Biochemist: The target is a bacterial DUF4440 domain-containing protein: MGLKDGVNAAWDKALSPLFEEFSTEVQVQSVDKAATTVDPLYDEPVAEKVFTDPVMVHARVKLKKERLVLPGGEDIEIDGKVTVRSDELDAKGIALDIGSRVIFQSERYTVVHRETRAQVGEKFLLVRVAVVRETA

The starting minibinder is: GEEEREEVKKRLEGWENKFIEYSKKYKGDKELVNILLSIFYYQLEDILDEYNLEIDIDKIREKIFQ

Folding the sequences together gives this model.
């Protein structure tokens, strides 16, 4: 059995059921780049971001204020972390990247960091992001 | 609370045992088992941190290879 096949089988039979055991429903919105006006020089929004329609996904949510040290040595304060299955994001056609919004318990959170760890083969099985609560 | 923490601990112990029993079928493949164990741990990191719980990865690995 190839390594990729062994991991996929274990994911389906033993690991993803554990993920689902401790997950909850959240909504995810991505920035709609086609509908968002950007500065052509810097590729940054010049007006309010346009978000995609919310998509429900199953996520593991840890709400805990903490200081996260980024790879470049910068540290940022975050309000929590959200983990979602890559296969669910792919199946539902939604991105969970920096700038995305997560809606949980009627509160809005902005993704500020995406972990680049936990890759197996050509694809990550899980996507974990750090989030900051949006101010009203 | 302490009651919720103990409930989570018991649930995780149950899943740890299920993961061990599943992984034993691959005990001849150390590379695969170590990858599965890293995925198992990675998905639990936030739960362990939230409830101030720990798991002994070396002990789990030892049980798989028995």
């Amino acid at each position: 059995m190839g390594l990729k096949d062994g991991v996929n089988a274990a994911w389906d039979k033993a690991l993803s059921p554990l993920f689902e055991e401790f997950s909850t429903e959240v909504q995810v919105q991505s920035v709609d780049k086609a509908a968002t006006t950007v500065d052509p020089l810097y590729d940054e929004p010049v007006a309010e971001k346009v978000f995609t329609d919310p998509v429900m996904v199953h996520a593991r949510v840890k709400l805990k204020k903490e200081r996260l040290v980024l790879p470049g040595g910068e540290d940022i304060e975050i309000d929590g972390k959200v983990t979602v299955r890559s296969d669910e994001l792919d199946a539902k056609g939604i991105a969970l990247d920096i700038g995305s919004r997560v809606i949980f318990q009627s509160e809005r959170y902005t993704v500020v960091h995406r972990e680049t760890r936990a890759q197996v083969g050509e694809k990550f099985l899980l996507v974990r992001v750090a989030v900051v609560r949006e101010t009203a | 609370g302490e009651e919720e923490r103990e409930e989570v601990k018991k649930r995780l112990e149950g899943w740890e045992n299920k993961f061990i029993e599943y992984s034993k079928k691959y005990k001849g493949d150390k590379e695969l088992v170590n990858i599965l164990l890293s995925i198992f741990y990675y998905q639990l990191e936030d739960i362990l941190d939230e409830y101030n719980l720990e798991i002994d990865i070396d002990k789990i690995r030892e049980k798989i290879f028995q």

Structural biologist: All structures and outcomes here are computed predictions, with no laboratory measurement behind them.

Biochemist: In the first step, how do the binder substitutions R11K and D46A affect the bound state?

Structural biologist: It is predicted to be greatly destabilised, so the starting design remains the parent. The parent's Arg11 forms a salt bridge with target Glu21, and its Asp46 pairs with target Lys62 and Arg128. Alanine cannot pair charges and lysine has less reach than arginine, but the variant's placement is too uncertain to show which matters.

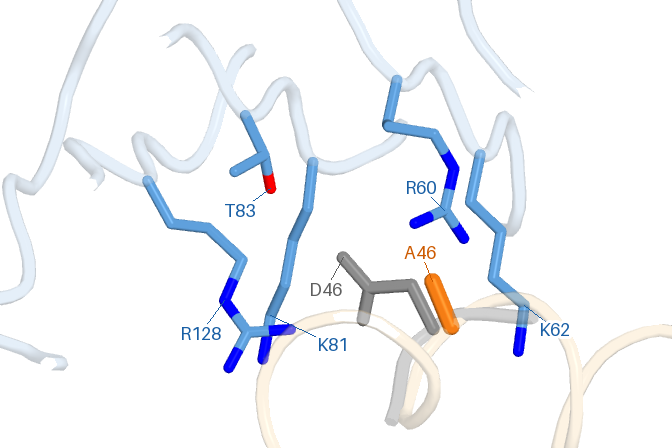
D46A near target Lys62 and Arg128, with the old side chain gray, the new one orange and target residues blue. Dashes in these pictures mark polar contacts in a single prediction; the text follows the consensus of the predictions, so the two can differ.

Biochemist: Does the L32K, L44V variant lose affinity?

Structural biologist: No, predicted affinity is about the same, and the parent stays. On the binder's second helix, Lys32 keeps leucine's contacts with target Leu3 and Gly6 but loses Val7, while Val44 only grazes target Leu18. Lysine's long hydrocarbon stem may partly stand in for leucine.

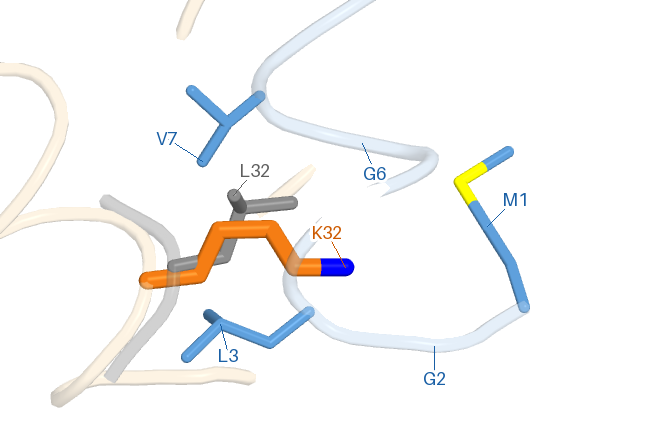
L32K beside target Leu3, Gly6 and Val7.

Biochemist: Do L36F and E45Y strengthen binding?

Structural biologist: No, predicted binding gets much weaker. Phe36 adds target Gly6 to leucine's contacts with Val7 and Ala10. Tyr45 replaces glutamate's salt bridges to target Arg117 and Arg128 with a hydrogen bond to Arg128. Either the added bulk or the lost charge could be responsible.

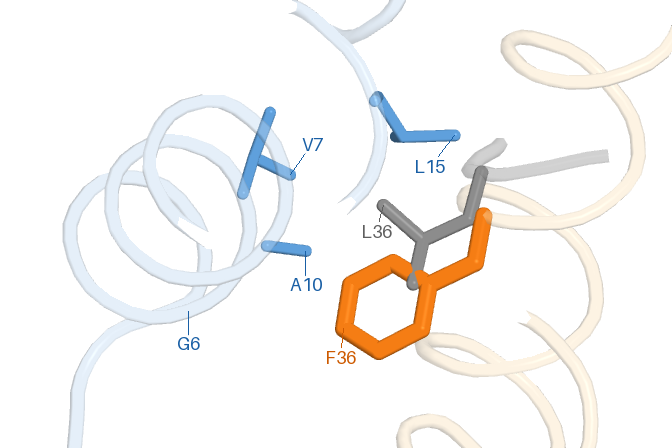
L36F beside target Gly6, Val7 and Ala10.

Biochemist: Would W15M with I47V be preferred over the parent?

Structural biologist: No, the parent is predicted to bind better. Trp15, on the binder's first helix, covers target Pro17, Leu18 and Glu21; methionine gives up Pro17 and reaches Phe22. Val47 retains isoleucine's partners, target Phe22 and Arg60. Both side chains shrink, which may loosen the fit.

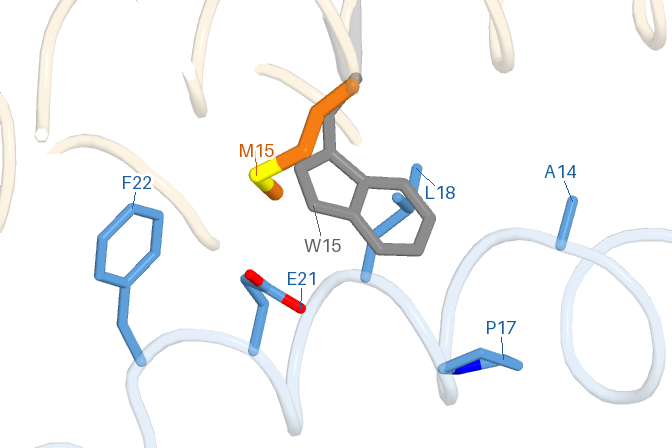
W15M near target Pro17, Leu18, Glu21 and Phe22.

Biochemist: What do Y42L and D49F do to the bound state?

Structural biologist: They destabilise it in the prediction. Binder Tyr42 hydrogen-bonds to target Glu115 and lies against Ala118, Leu126 and Arg128, whereas leucine touches only Arg117 and Ala118. Phe49 still meets target Lys62 but lacks aspartate's salt bridges to Lys62 and Lys64.

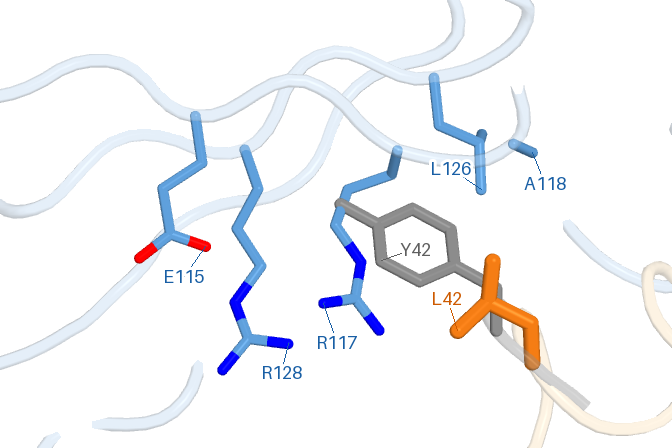
Y42L near target Glu115, Arg117, Ala118, Leu126 and Arg128.

Biochemist: Does the W15Y, Y42W variant lose affinity?

Structural biologist: Yes, predicted affinity falls. Tyr15 keeps tryptophan's partners and adds a hydrogen bond to target Glu21. Trp42 holds target Leu126 and Arg128 and gains Arg117, but loses Glu115 and Ala118. With gains and losses mixed, the contacts offer no clear explanation.

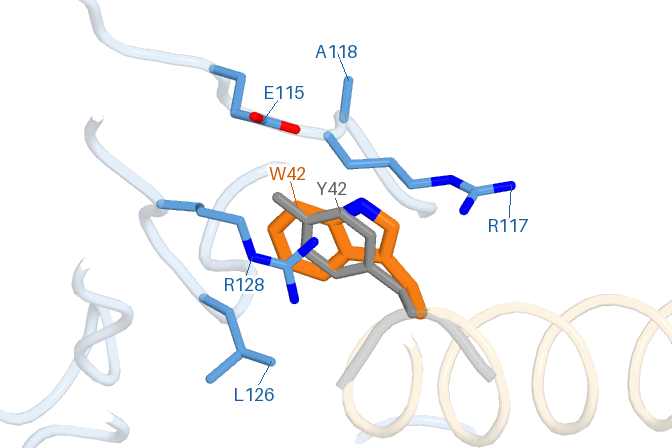
Y42W near target Glu115, Arg117, Leu126 and Arg128.

Biochemist: Do F19Y and L36K strengthen binding?

Structural biologist: No, binding is predicted to be far weaker. The parent's Phe19 rests on target Leu15, and its Leu36 on target Val7 and Ala10. A hydroxyl and a charge may suit these nonpolar surfaces poorly, though the variant cannot be positioned reliably enough to tell.

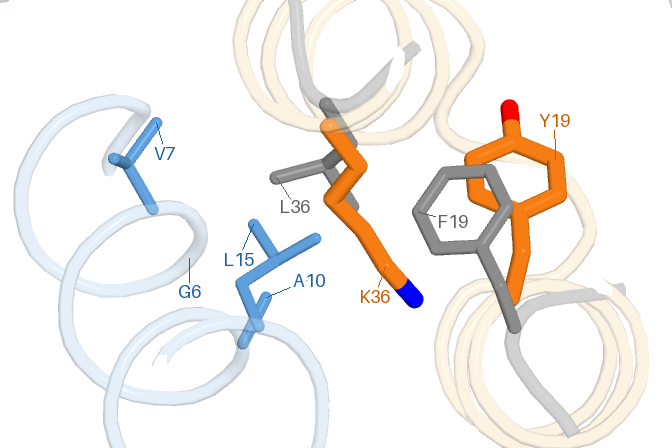
L36K and F19Y, overlaid on the parent's pose, near target Val7, Ala10 and Leu15.

Biochemist: Would Y26A with L44M be preferred for engaging the target?

Structural biologist: No, the predictions strongly favor the parent. Ala26 gives up tyrosine's contact with target Met1, while Met44 meets target Leu18 as leucine does. Removing the ring might also disturb the binder's own packing, but the two effects cannot be separated.

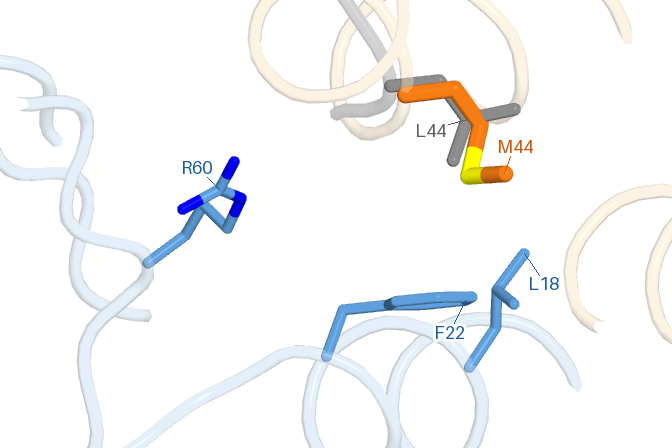
L44M near target Leu18, Phe22 and Arg60.

Biochemist: How would you characterise the bound state with Y42I and L44D?

Structural biologist: It is strongly destabilised in the model. Ile42, like leucine earlier, touches target Arg117 and Ala118 but misses Leu126 and Arg128. Asp44 leaves target Leu18 for a salt bridge with Arg60, which apparently cannot make up for the combined losses.

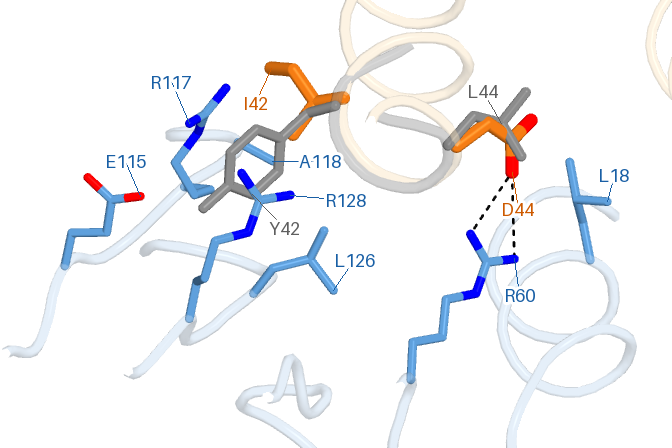
Y42I and L44D near target Leu18, Arg60, Arg117, Ala118 and Arg128.

Biochemist: Do I47E and E50R cost affinity?

Structural biologist: Yes, some is predicted to be lost. Glu47 keeps isoleucine's contact with target Phe22 but not Arg60. Glu50 lies against target Lys62, whereas Arg50 finds no lasting partner, plausibly because this positive patch repels it.

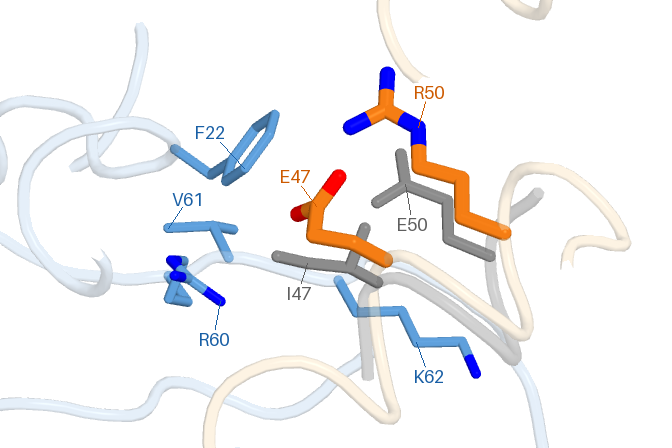
I47E and E50R near target Phe22, Arg60 and Lys62.

Biochemist: Do K18N and Q43L strengthen binding?

Structural biologist: Yes, predicted binding strengthens, and this variant becomes the parent. Binder Gln43 touches target Leu18 and Phe19 and hydrogen-bonds to the backbone of Leu15 and Phe19. Leucine gives up those bonds but nestles among target Trp11, Leu15, Leu18, Phe19 and Leu126. Binder position 18 has no stable target contact either way, so filling this hydrophobic pocket is the likelier cause, though it is not tested alone.

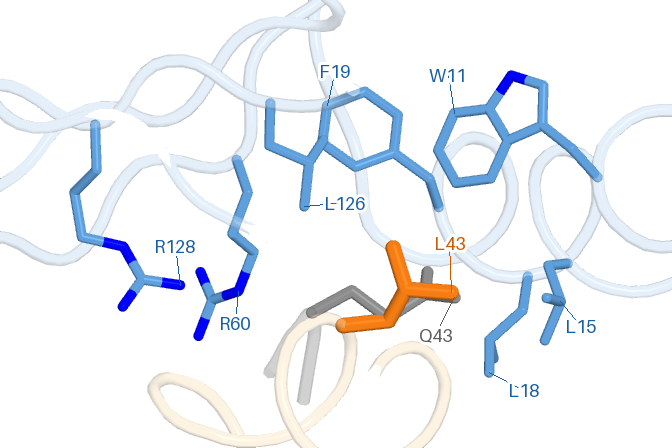
Q43L among target Trp11, Leu15, Leu18, Phe19 and Leu126.

Biochemist: Would E31Q with D46G be preferred over this new parent?

Structural biologist: No, the parent binds better in the prediction. Gln31 touches target Leu3 just as glutamate does. Gly46 loses aspartate's salt bridges to target Lys62 and Arg128 and merely brushes Arg60. Glycine also tends to destabilise helices, which could add to the cost.

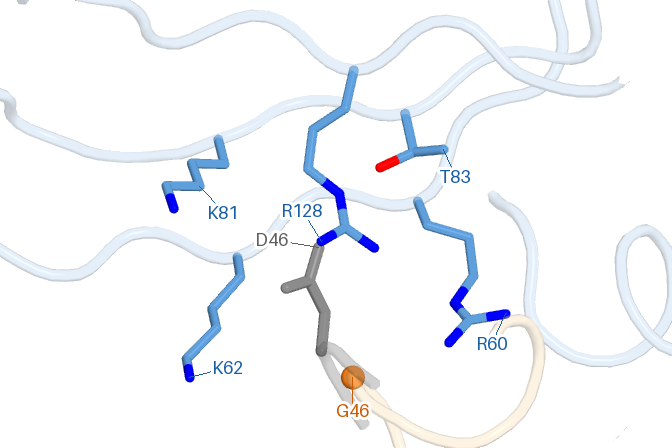
D46G near target Arg60, Lys62 and Arg128.

Biochemist: What is the impact of Y22G and L44I on the bound state?

Structural biologist: It is predicted to be much less stable. Binder Tyr22 lies along a target helix at Ala10, Lys13 and Ala14, and glycine loses all of that. Ile44 retains leucine's contact with target Leu18, so the missing ring is the more obvious suspect.

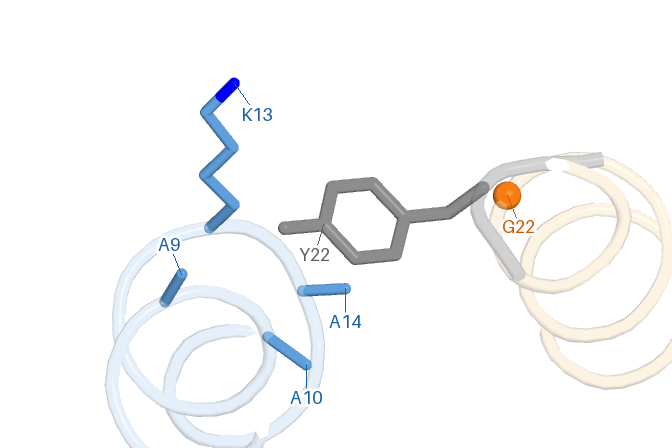
Y22G beside target Ala10, Lys13 and Ala14.

Biochemist: Does the Y22F, E31A variant lose affinity?

Structural biologist: Yes, predicted affinity drops sharply. The binder's Phe22 keeps tyrosine's contacts, while Ala31 scarcely reaches target Leu3. Elsewhere, binder Asp46 and Glu50 lose salt bridges to target Lys62 and Arg60, respectively. The modest changes at the substituted sites do not explain so large a drop.

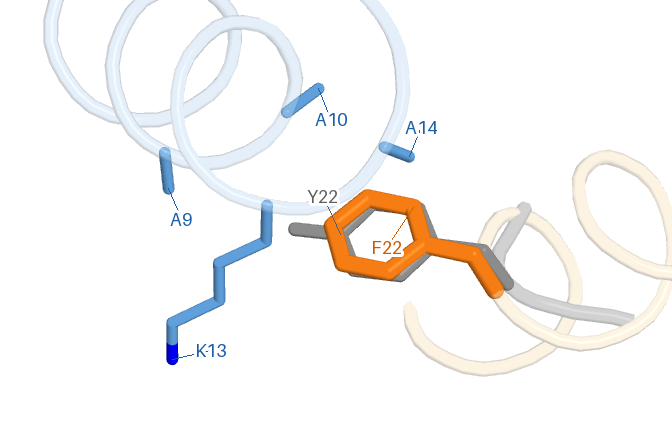
Y22F beside target Ala10, Lys13 and Ala14.

Biochemist: Do Y42F and D58K strengthen binding?

Structural biologist: Yes, binding is predicted to improve, and both carry forward into a new parent. By this step, binder Tyr42 touches target Ala118 and makes a backbone hydrogen bond to Arg128. Phenylalanine keeps that bond and lies against target Arg117, Leu126 and Arg128 instead, suggesting a better-seated ring. Position 58, on the binder's third helix, stays clear of the target, but its charge reversal could contribute.

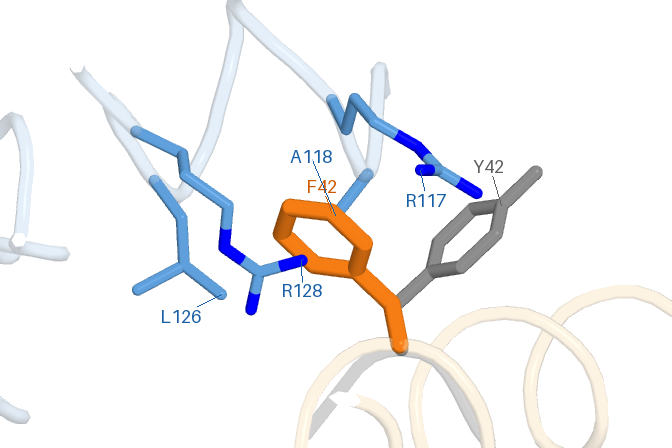
Y42F near target Arg117, Ala118, Leu126 and Arg128.

Biochemist: Would W15M with N34D be preferred over that design?

Structural biologist: No, the parent is predicted to bind far better. Met15 again trades target Pro17 for Phe22, and it lacks the hydrogen bond that Trp15 now makes to target Glu21. Neither asparagine nor aspartate at binder position 34 engages the target consistently.

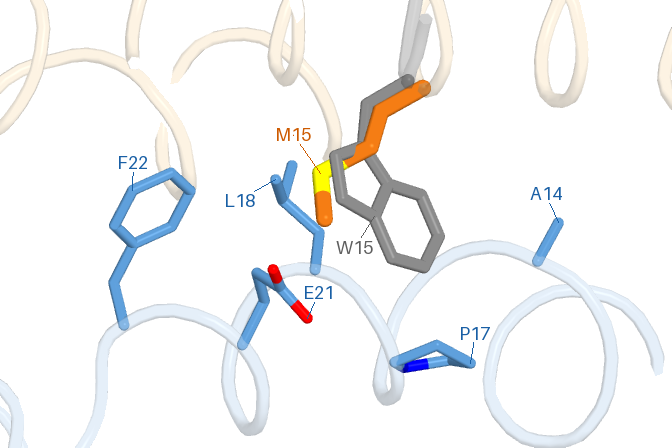
W15M near target Pro17, Glu21 and Phe22.

Biochemist: How does the bound state fare when W15M comes with E31R?

Structural biologist: It is heavily destabilised in the prediction. Arg31 preserves glutamate's contact with target Leu3, and Met15 shows the same losses as in the previous step. Methionine fares poorly with each accompanying substitution, which suggests that tryptophan's broad ring matters.

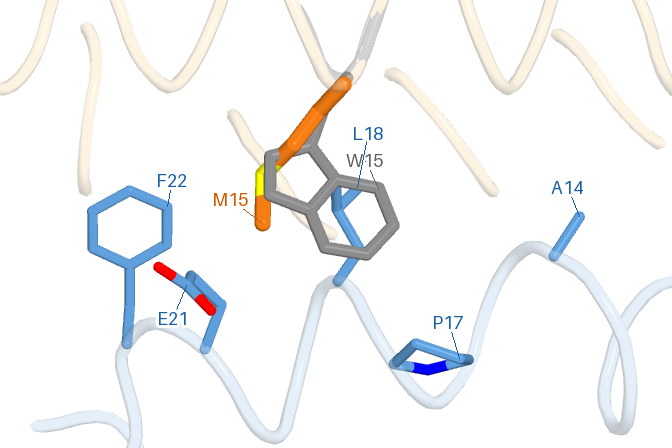
W15M beside target Pro17, Leu18 and Glu21.

Biochemist: Do Y22E and K24R cost affinity?

Structural biologist: Yes, predicted affinity declines. The binder's Glu22 touches target Lys13 and Ala14 but loses tyrosine's contact with Ala10, and forms no salt bridge with the lysine. Binder position 24 stays off the target, so poorer coverage of that helix is a plausible cause.

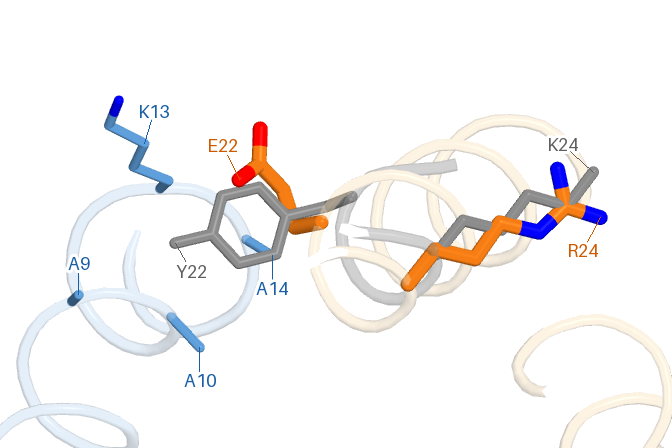
Y22E and K24R, with target Ala10, Lys13 and Ala14.

Biochemist: Do Y22K and F40Y strengthen binding?

Structural biologist: No, predicted binding weakens greatly. The binder's Lys22 also loses target Ala10 and brings a like charge near target Lys13. Tyr40 keeps phenylalanine's contacts with target Leu15 and Leu18 but adds a hydroxyl to a nonpolar patch, and binder Leu43 slips off Leu18. Either substitution could be at fault.

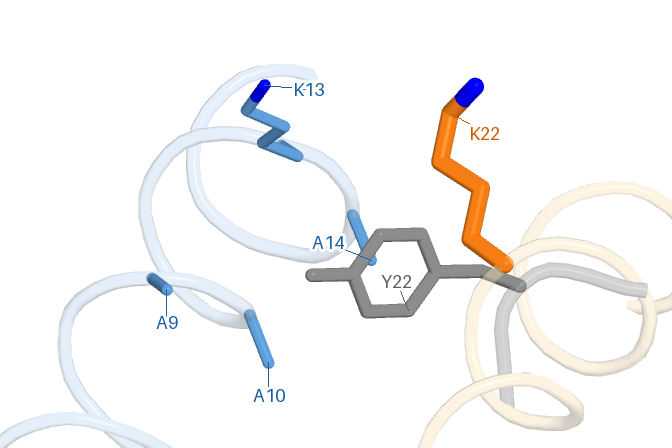
Y22K beside target Ala10, Lys13 and Ala14.

Biochemist: Which design comes out best overall?

Structural biologist: The one carrying K18N, Q43L, Y42F and D58K, which has a confidently modelled interface and is predicted to bind better than the start: GEEEREEVKKRLEGWENNFIEYSKKYKGDKELVNILLSIFYFLLEDILDEYNLEIDIKKIREKIFQ

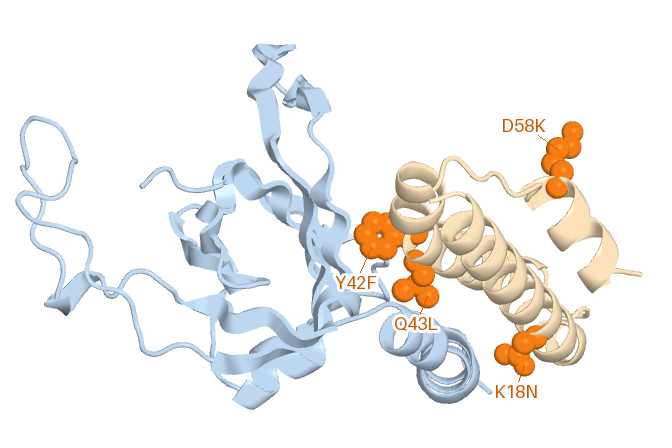
The final complex, with the target pale blue, the binder pale orange and side chains that differ from the start as orange spheres.

Biochemist: So what does this target want from a binder?

Structural biologist: The predictions favor a hydrophobic centre flanked by acidic residues, though paired substitutions make each position's share an inference. On the binder's second helix, they favor Leu43 in the pocket around target Trp11, Leu15 and Leu18, supported by Leu36, Ile39, Phe40 and Ile47. At binder position 42, phenylalanine fares better than tyrosine, while variants with leucine, isoleucine or tryptophan do worse. Binder Glu45, Asp46, Asp49 and Glu50 complement the target's Arg60, Lys62, Lys64, Arg117 and Arg128.

On the first helix, the predictions favor keeping Arg11 and Trp15 against target Glu21, Phe19 against target Leu15, and Tyr22 over target Ala10 and Ala14. Lys32 with Val44 is tolerated, but brings no gain. The changes to avoid are removing or reversing the acidic charges, adding polar groups to the hydrophobic centre, and replacing binder Trp15 or Tyr22, even with another aromatic ring.